The target was a rebeccamycin O-methyltransferase from Flavobacteriales, represented by a sequence that may be a single domain of the protein.

Target sequence: MEQKDLKILAQNLANPQGEKGIQIGEMMNETNIGMTLESIKTLLIEDDEHILEIGHGNAAHVKSLLTLAQNLKYTGIDISETMHLEAKRLNETFKDQAEFVLYEGKKLPFEDKTFDKIFTVNTVYFWEDPVEYLNEIYRVLKKNGTFVLTFGQRDFMETLPFTQFDFTLYNSDEMEETVSKSLFKRMKISEKEEEIKSKTGDELIKRNYTVLTIKK

The site comprised helical residues near the target's N terminus, a patch around P161, and a largely looped stretch from I196 to R207. The binder was a helical miniprotein of 68 residues.

Starting sequence: SKAREKLMKLAEEAVKSGDYDEFLKEVRKYFSDSQAKLLEKKFKRNAKDGDSSFLLILIFFILSTFFR

Computed backbone of the complex, before any changes:
């Protein structure tokens, strides 16, 4: 695998573009679904809540999220025009409950205290100013709201050759320290291991990831 | 892992030759029938477009998520 190809992969993982970006978005959904479902489970979604997802990819998971409680409202936000358009296409029949917003990646274009629950999966590596971005999340989260931040641990992520290009990697303690510098003061660390097995039952991969539960 | 290295080598050979039989045979040892069909569909789509570099990128990403 050439270095230029690894860099292209890394760029499309951060910001999928064009027809190739659509295919990468489909692959990301397939590879991330375990972490996404664990994050959604951790949110403890209740009736009448408004949920924000940051970096939703193609949002193929959103229709399942909408079944978890009554009268849910979902907002997805992404920097990728390609993912924005794919998410809208895949969720057209749910447009009364699910909306998608394209943004530049720094300021959240929402009013203060809009969302009951916020989650993000595998986006933290690309945050330009993590503390400032966490403070934006704090701003749009309602009092007593929950933010779930889920990411692959450094020791696992650094074994993937493409993470050498424009990824910032964290272990749990480093992310906890980063969050403690923000306006958020309450958090719980949960370290998870996802085991993927082959058709023959042999273990193919173990993915170590962190689910950080953060309260306003 | 040795499995990931073998699969990647077979993928590179398949891209060069245009013959995916050996690669797909090895894939089916490890992946479920539904997973293998999905991978085969993506390979065929990208082979038709003639984008060998992108096909290898997709294969590498898949193998990285399923193998050590």
């Amino acid at each position: 695998m050439e270095q230029k190809d690894l860099k292209i992969l890394a760029q499309n993982l951060a910001n999928p573009q064009g027809e190739k970006g659509i295919q990468i978005g489909e692959m990301m959904n397939e590879t991330n679904i375990g972490m996404t479902l664990e994050s959604i489970k951790t949110l403890l979604i209740e009736d009448d809540e408004h949920i924000l997802e940051i970096g939703h990819g193609n949002a193929a998971h959103v229709k399942s999220l909408l079944t978890l409680a009554q009268n849910l409202k979902y907002t997805g936000i992404d920097i990728s025009e390609t993912m924005h358009l794919e998410a809208k296409r895949l969720n057209e029949t749910f447009k009364d409950q699910a909306e998608f917003v394209l943004y530049e990646g720094k300021k959240l274009p929402f009013e203060d205290k809009t969302f009951d629950k916020i989650f993000t999966v595998n986006t933290v590596y690309f945050w330009e100013d993590p503390v400032e971005y966490l403070n934006e999340i704090y701003r749009v989260l309602k009092k007593n709201g929950t933010f779930v931040l889920t990411f692959g641990q450094r020791d696992f992520m650094e074994t993937l050759p493409f993470t050498q290009f424009d990824f910032t990697l964290y272990n749990s303690d480093e992310m906890e320290e980063t969050v403690s510098k923000s306006l958020f003061k309450r958090m719980k660390i949960s370290e998870k291991e996802e085991e993927i097995k082959s058709k023959t039952g042999d273990e193919l991969i173990k993915r170590n990831y962190t689910v950080l539960t953060i309260k306003k | 892992s040795k499995a990931r290295e073998k699969l990647m080598k077979l993928a590179e050979e398949a891209v060069k030759s245009g013959d995916y039989d050996e690669f797909l045979k090895e894939v089916r040892k490890y992946f479920s029938d539904s997973q293998a069909k999905l991978l085969e569909k993506k390979f065929k789509r990208n082979a038709k477009d003639g984008d060998s570099s992108f096909l290898l990128i997709l294969i590498f990403f898949i193998l990285s998520t399923f193998f050590r």

All structures and outcomes described here were computed, and none was measured by experiment. Each variant was made from, and compared with, the best design so far, called the template. The starting design, which could not be placed on the target with confidence, served as the first template.

On a first look, Y30L/F31S seemed to make no difference to predicted binding. Binder L30, in the second helix, grazed target S198 and L204, while S31 in the adjoining loop grazed target K199 and L204. Replacing the two aromatic rings thus produced only marginal contacts, and the template was kept.

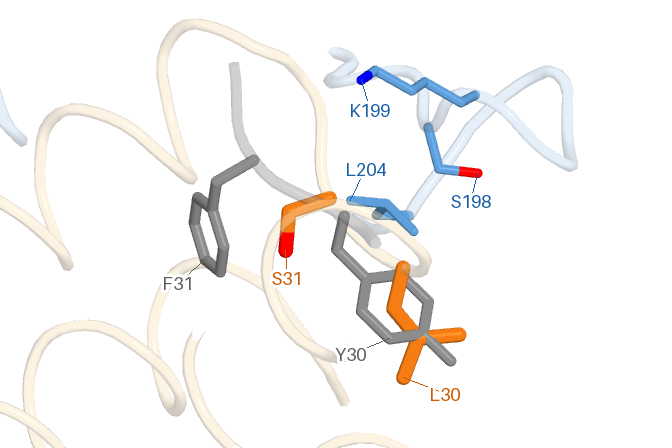
Y30L/F31S beside target S198, K199 and L204, with old side chains in gray, new ones in orange and target residues in blue. The close-ups each come from a single predicted structure, whose polar contacts are dashed; a bond that most other predictions lack is treated as absent in the text.

As a result of K42F, predicted affinity rose sharply. With lysine at this position in the binder's third helix, there had been no reliable pose; phenylalanine packed against target Q23 and M27. Methionine is a good partner for an aromatic ring, and exchanging a flexible, charged side chain for a flat, nonpolar one probably gave the helix an anchor. This variant became the template.

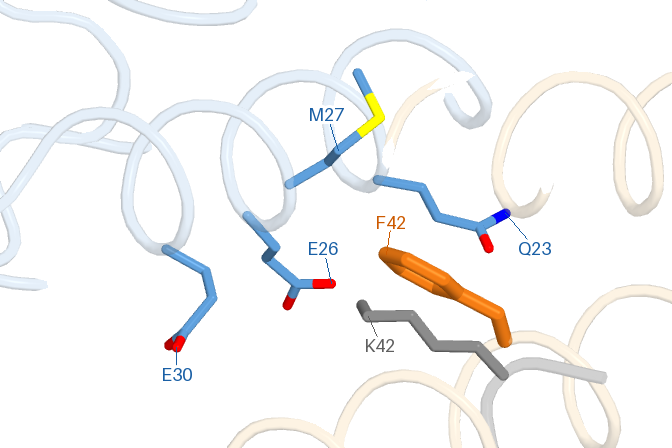
K42F with target Q23, E26, M27 and E30.

The F54Y variant's computed affinity was far lower than the template's. In the binder's fourth helix, F54 had lain against target K20, Q23 and I24. Tyrosine kept only K20, and a new contact between binder T65 and target T31 did not compensate. The added hydroxyl may have been too bulky or too costly to bury there. F54 was retained.

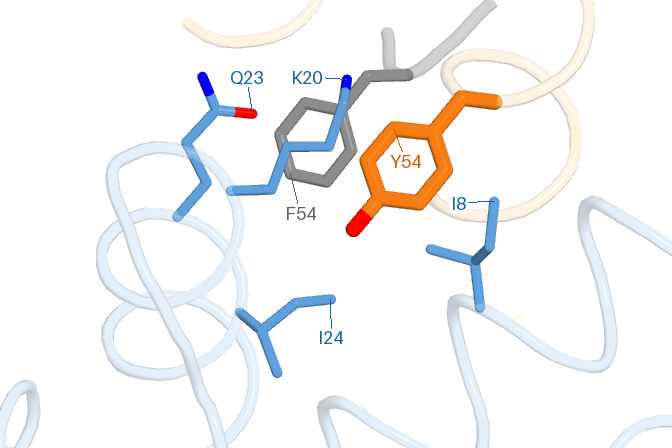
F54Y with target I8, K20, Q23 and I24.

According to the structural model, D51W decreased binding. Binder D51, also in the fourth helix, had formed a salt bridge with target K20. Tryptophan packed against target E19 and K20 but could not pair with a charge, which suggested that the salt bridge was worth more than extra bulk on this polar surface. The mutation was dropped.

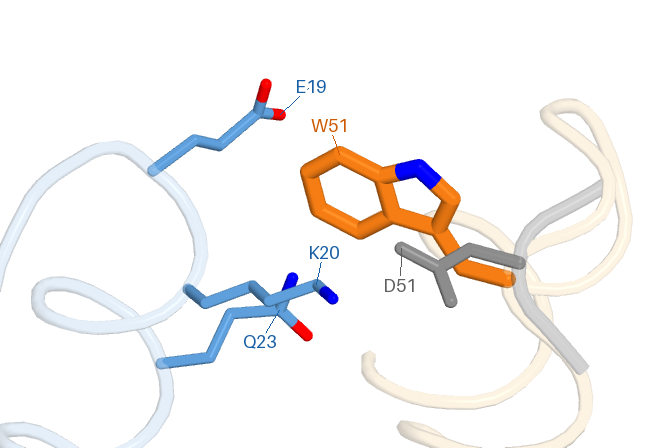
D51W with target E19, K20 and Q23.

F31L/R45P appeared to hurt predicted binding severely. Binder F31 had only brushed target K199, whereas R45, in the third helix, had packed on target Q23 and formed a salt bridge with E26. The variant could no longer be docked confidently. Proline lacks a backbone amide hydrogen and may have disrupted the helix, although its effect was not separated from that of F31L. Both were discarded.

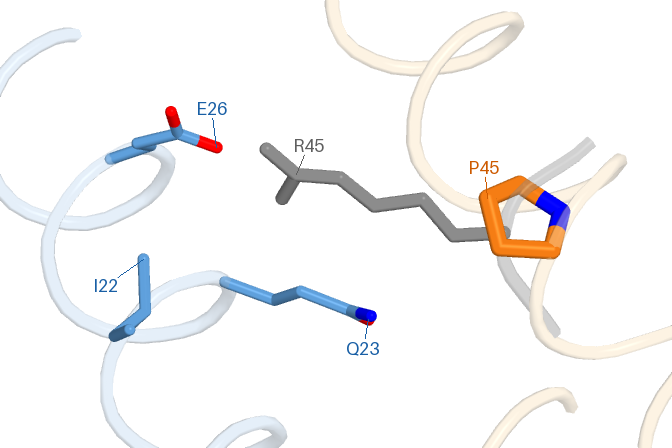
R45P with target I22, Q23 and E26.

With N46Q/F60A, much of the predicted affinity was lost. Binder N46, in the third helix, had hydrogen-bonded to target Q23, but the longer glutamine found no stable partner. F60, in the fourth, had packed against target M1, L6 and P161, while alanine scarcely reached M1. Binder F61 and F66 also lost target T31, and binder Q35 lost its hydrogen bond to target E30. Either mutation could have loosened the interface, and neither was kept.

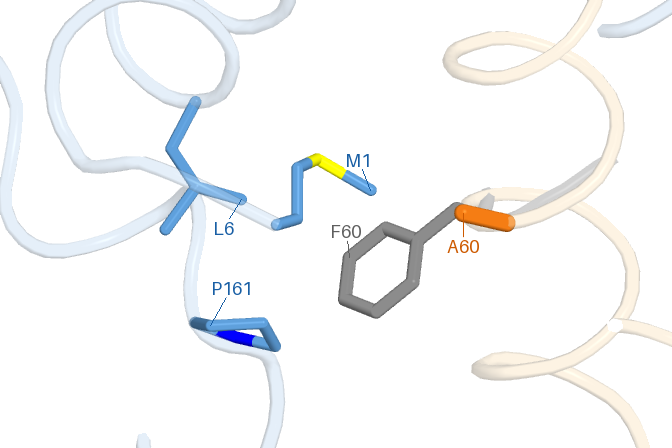
F60A with target M1, L6 and P161.

The R45I variant seemed to match the template in computed affinity. Isoleucine gave up the salt bridge to target E26 and made only glancing contact with Q23. That bridge was therefore apparently dispensable, and its loss alone was unlikely to explain the collapse of F31L/R45P. The template stayed as it was.

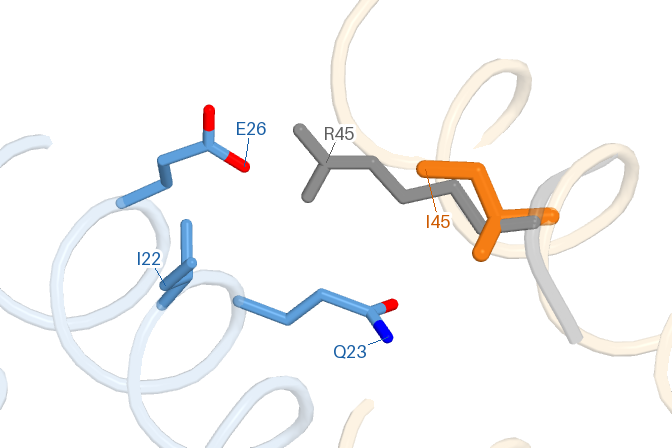
R45I with target I22, Q23 and E26.

In the model, F60W/F66A left binding essentially unaffected. Tryptophan kept target M1 and P161, lost L6, and reached L9 and F162. Near the end of the fourth helix, binder F66 had packed on target T31 and I196; alanine merely skimmed I196 and I205. Binder T65 gained packing on target L160, while Q35 lost its bond to target E30. Gains and losses may have cancelled, and the pair was not adopted.

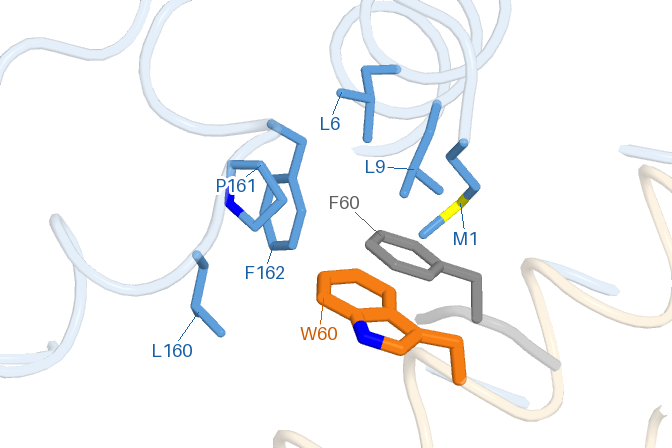
F60W with target M1, L6, L9, L160, P161 and F162.

Q35H/F60M seemed to weaken predicted binding. In the third helix, histidine reproduced glutamine's hydrogen bond and packing with target E30. Methionine held target M1 and P161 but lost L6 and, unlike tryptophan, gained nothing in return. Binder L38 also left target E26, although the F31 backbone gained a hydrogen bond to target K199. Poorer filling at position 60 was a plausible but unisolated cause, and the template was kept.

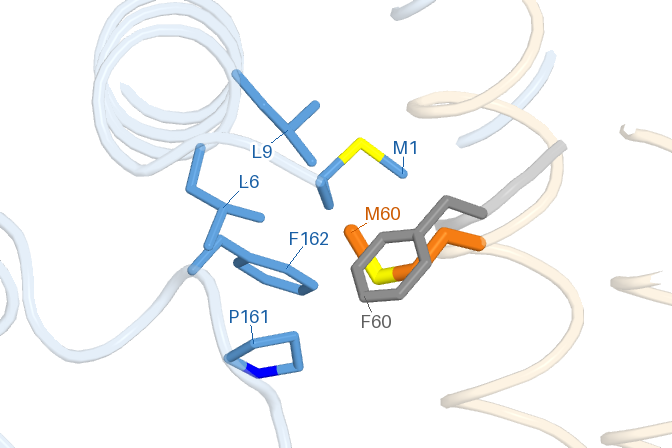
F60M with target M1, L6, L9, P161 and F162.

N46F/L58F brought a large loss of predicted affinity. Binder F46 traded asparagine's hydrogen bond to target Q23 for packing on K20 and Q23. In the fourth helix, F58 added target I24 to leucine's contacts with Q23 and M27. Although binder L38 gained target M27, binder F54 lost Q23, F61 lost M27, and Q35 lost its bond to E30. The new rings may have crowded out established contacts, and both were rejected.

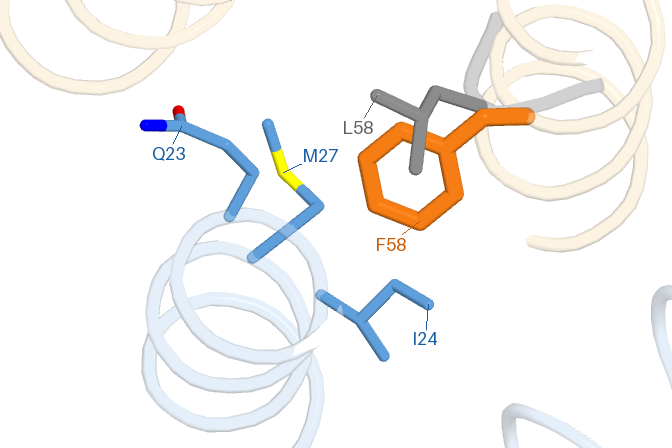
L58F with target Q23, I24 and M27.

Computed affinity was lower for F61I/F66M than for the template. From the fourth helix, binder F61 had spanned target L9, L13, M27, T31 and F162; isoleucine reached only L9 and M27. M66 kept target I196 but lost T31, and binder L58 slipped off target M27. Because position 66 had accepted alanine in another pairing, the missing ring at 61 was the likelier cause. The pair was set aside.

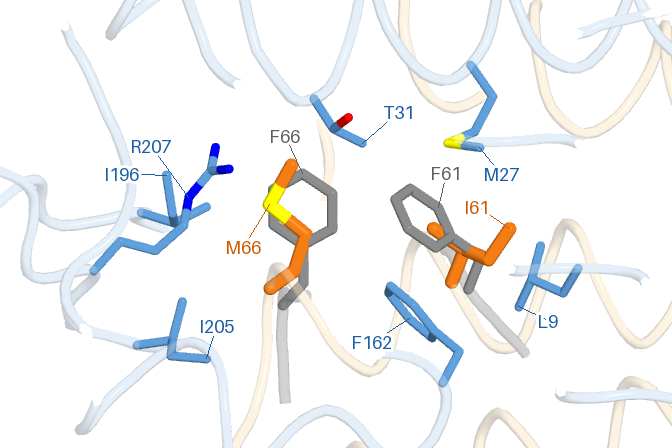
F61I/F66M with target L9, M27, T31, F162, I196, I205 and R207.

The structural model indicated that R45I/F61Y left binding about the same. As before, binder I45 lost the bridge to target E26 and only brushed Q23. Tyrosine preserved all of phenylalanine's contacts and added a hydrogen bond to target T31. Since R45I alone had been neutral, F61Y appeared tolerated, the new bond perhaps just repaying the cost of burying a hydroxyl. The template did not change.

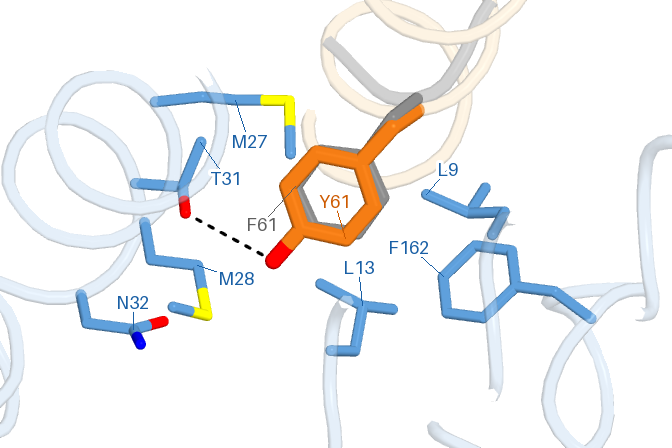
F61Y with target L9, L13, M27, M28, T31, N32 and F162.

I57L/F66T appeared to help predicted binding. In the fourth helix, leucine touched the same target residues as isoleucine, M1, D5 and L9, while T66 kept target I196 and lost T31. Binder T65 gained packing on target L160 and a backbone hydrogen bond to R207, and Q35 lost its bond to target E30. The smaller residue at 66 may have let the helix end settle closer, and leucine generally favors helices more than isoleucine, but the two effects were not separated. This variant became the template.

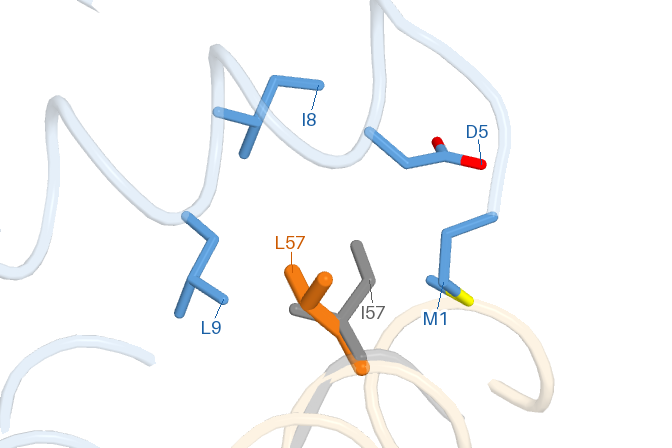
I57L with target M1, D5, I8 and L9.

Following A3I/S53R, predicted affinity was gained. In the first helix, binder A3 had packed on target E203; I3 kept that contact and added a backbone hydrogen bond. Position 53, in the fourth helix, made no lasting target contact as either serine or arginine. A better-seated N terminus was one possible explanation, but the contacts could not show whether R53 contributed. Both mutations were carried into the template.

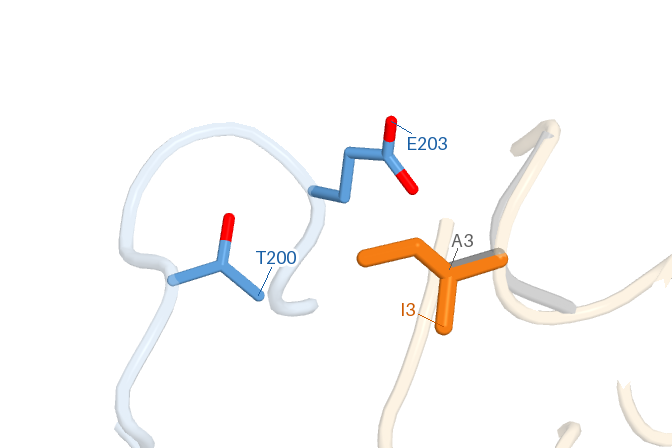
A3I with target T200 and E203.

The F60Y/F61H variant's modelled affinity fell below the template's. Binder Y60 kept target M1 and L6 but lost P161. H61 kept target L9, L13, M27 and F162 but lost T31, and binder T66 came away from target I196. Both rings were more polar than those they replaced and probably suited this hydrophobic surface less well. Neither was kept.

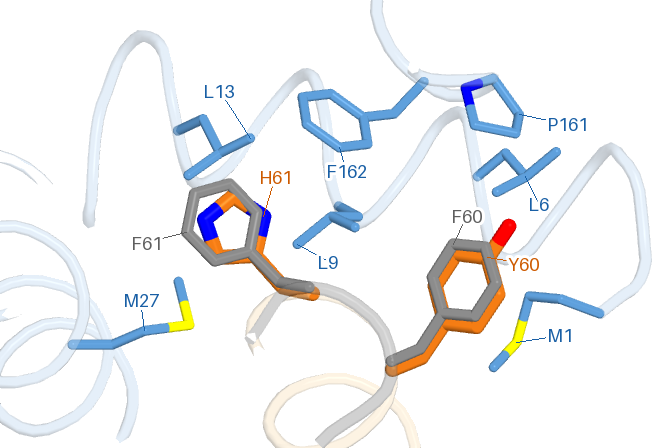
F60Y/F61H with target M1, L6, L9, L13, M27, P161 and F162.

According to the model, F61Y/T65Q reduced binding. Binder Y61 again kept the ring's contacts and hydrogen-bonded to target T31. Q65 bonded to target R207 but lost threonine's packing on L160 and its backbone hydrogen bond. Elsewhere, binder S1 lost packing on target E203, I3 lost its backbone bond to E203, and Y30 left target T200. As F61Y had been tolerated on an earlier template, T65Q was the likelier cause. The template was retained.

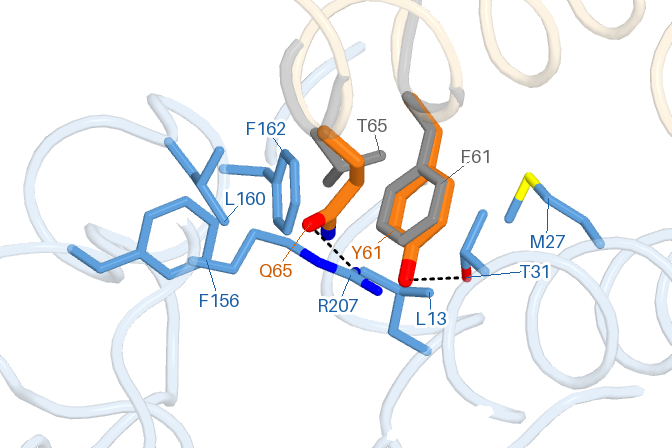
F61Y/T65Q with target L13, M27, T31, F156, L160, F162 and R207.

The best design overall was therefore A3I/K42F/S53R/I57L/F66T. It had a confidently modelled interface and was predicted to bind far better than the starting design.

Final sequence: SKIREKLMKLAEEAVKSGDYDEFLKEVRKYFSDSQAKLLEKFFKRNAKDGDSRFLLLLIFFILSTTFR

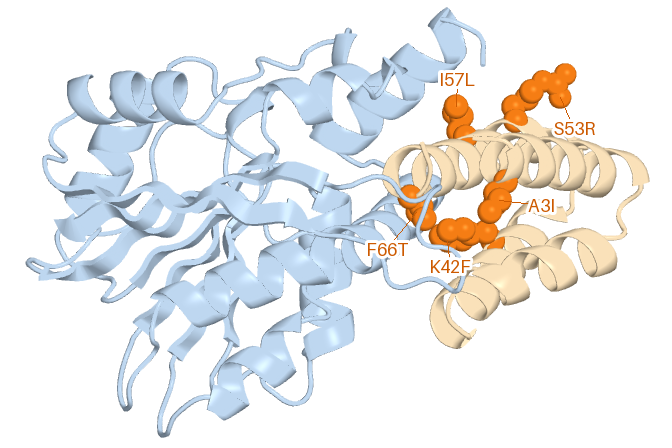
The final complex, with the target in pale blue, the binder in pale orange and side chains that differ from the start as orange spheres.

Taken together, the predictions favored a nonpolar core supplied by the binder's third and fourth helices. Phenylalanine at 42, against target Q23 and M27, gave the only gain traced to a single mutation, and the largest. Position 54 preferred phenylalanine to tyrosine against target K20, Q23 and I24. Positions 60 and 61 appeared to need large, mostly nonpolar rings, the former over target M1, L6 and P161 and the latter over L9, L13, M27, T31 and F162. Tryptophan at 60 and tyrosine at 61 were tolerated in paired mutations, and leucine served at 57 and 58.

Around that core, the predictions favored compact polar residues: N46 bonded to target Q23, an aspartate at 51 able to pair with target K20, T65 beside target L160 and R207, and T66 against target I196. The binder's ends, including I3 and R68, added backbone hydrogen bonds to target E203. By contrast, the links from binder R45 to target E26 and from Q35 to target E30 appeared expendable. The changes to avoid were tyrosine at 54 and tryptophan at 51 and, on the less certain evidence of paired mutations, proline at 45, extra bulk at 46 and 58, glutamine at 65, and smaller side chains at 60 or 61.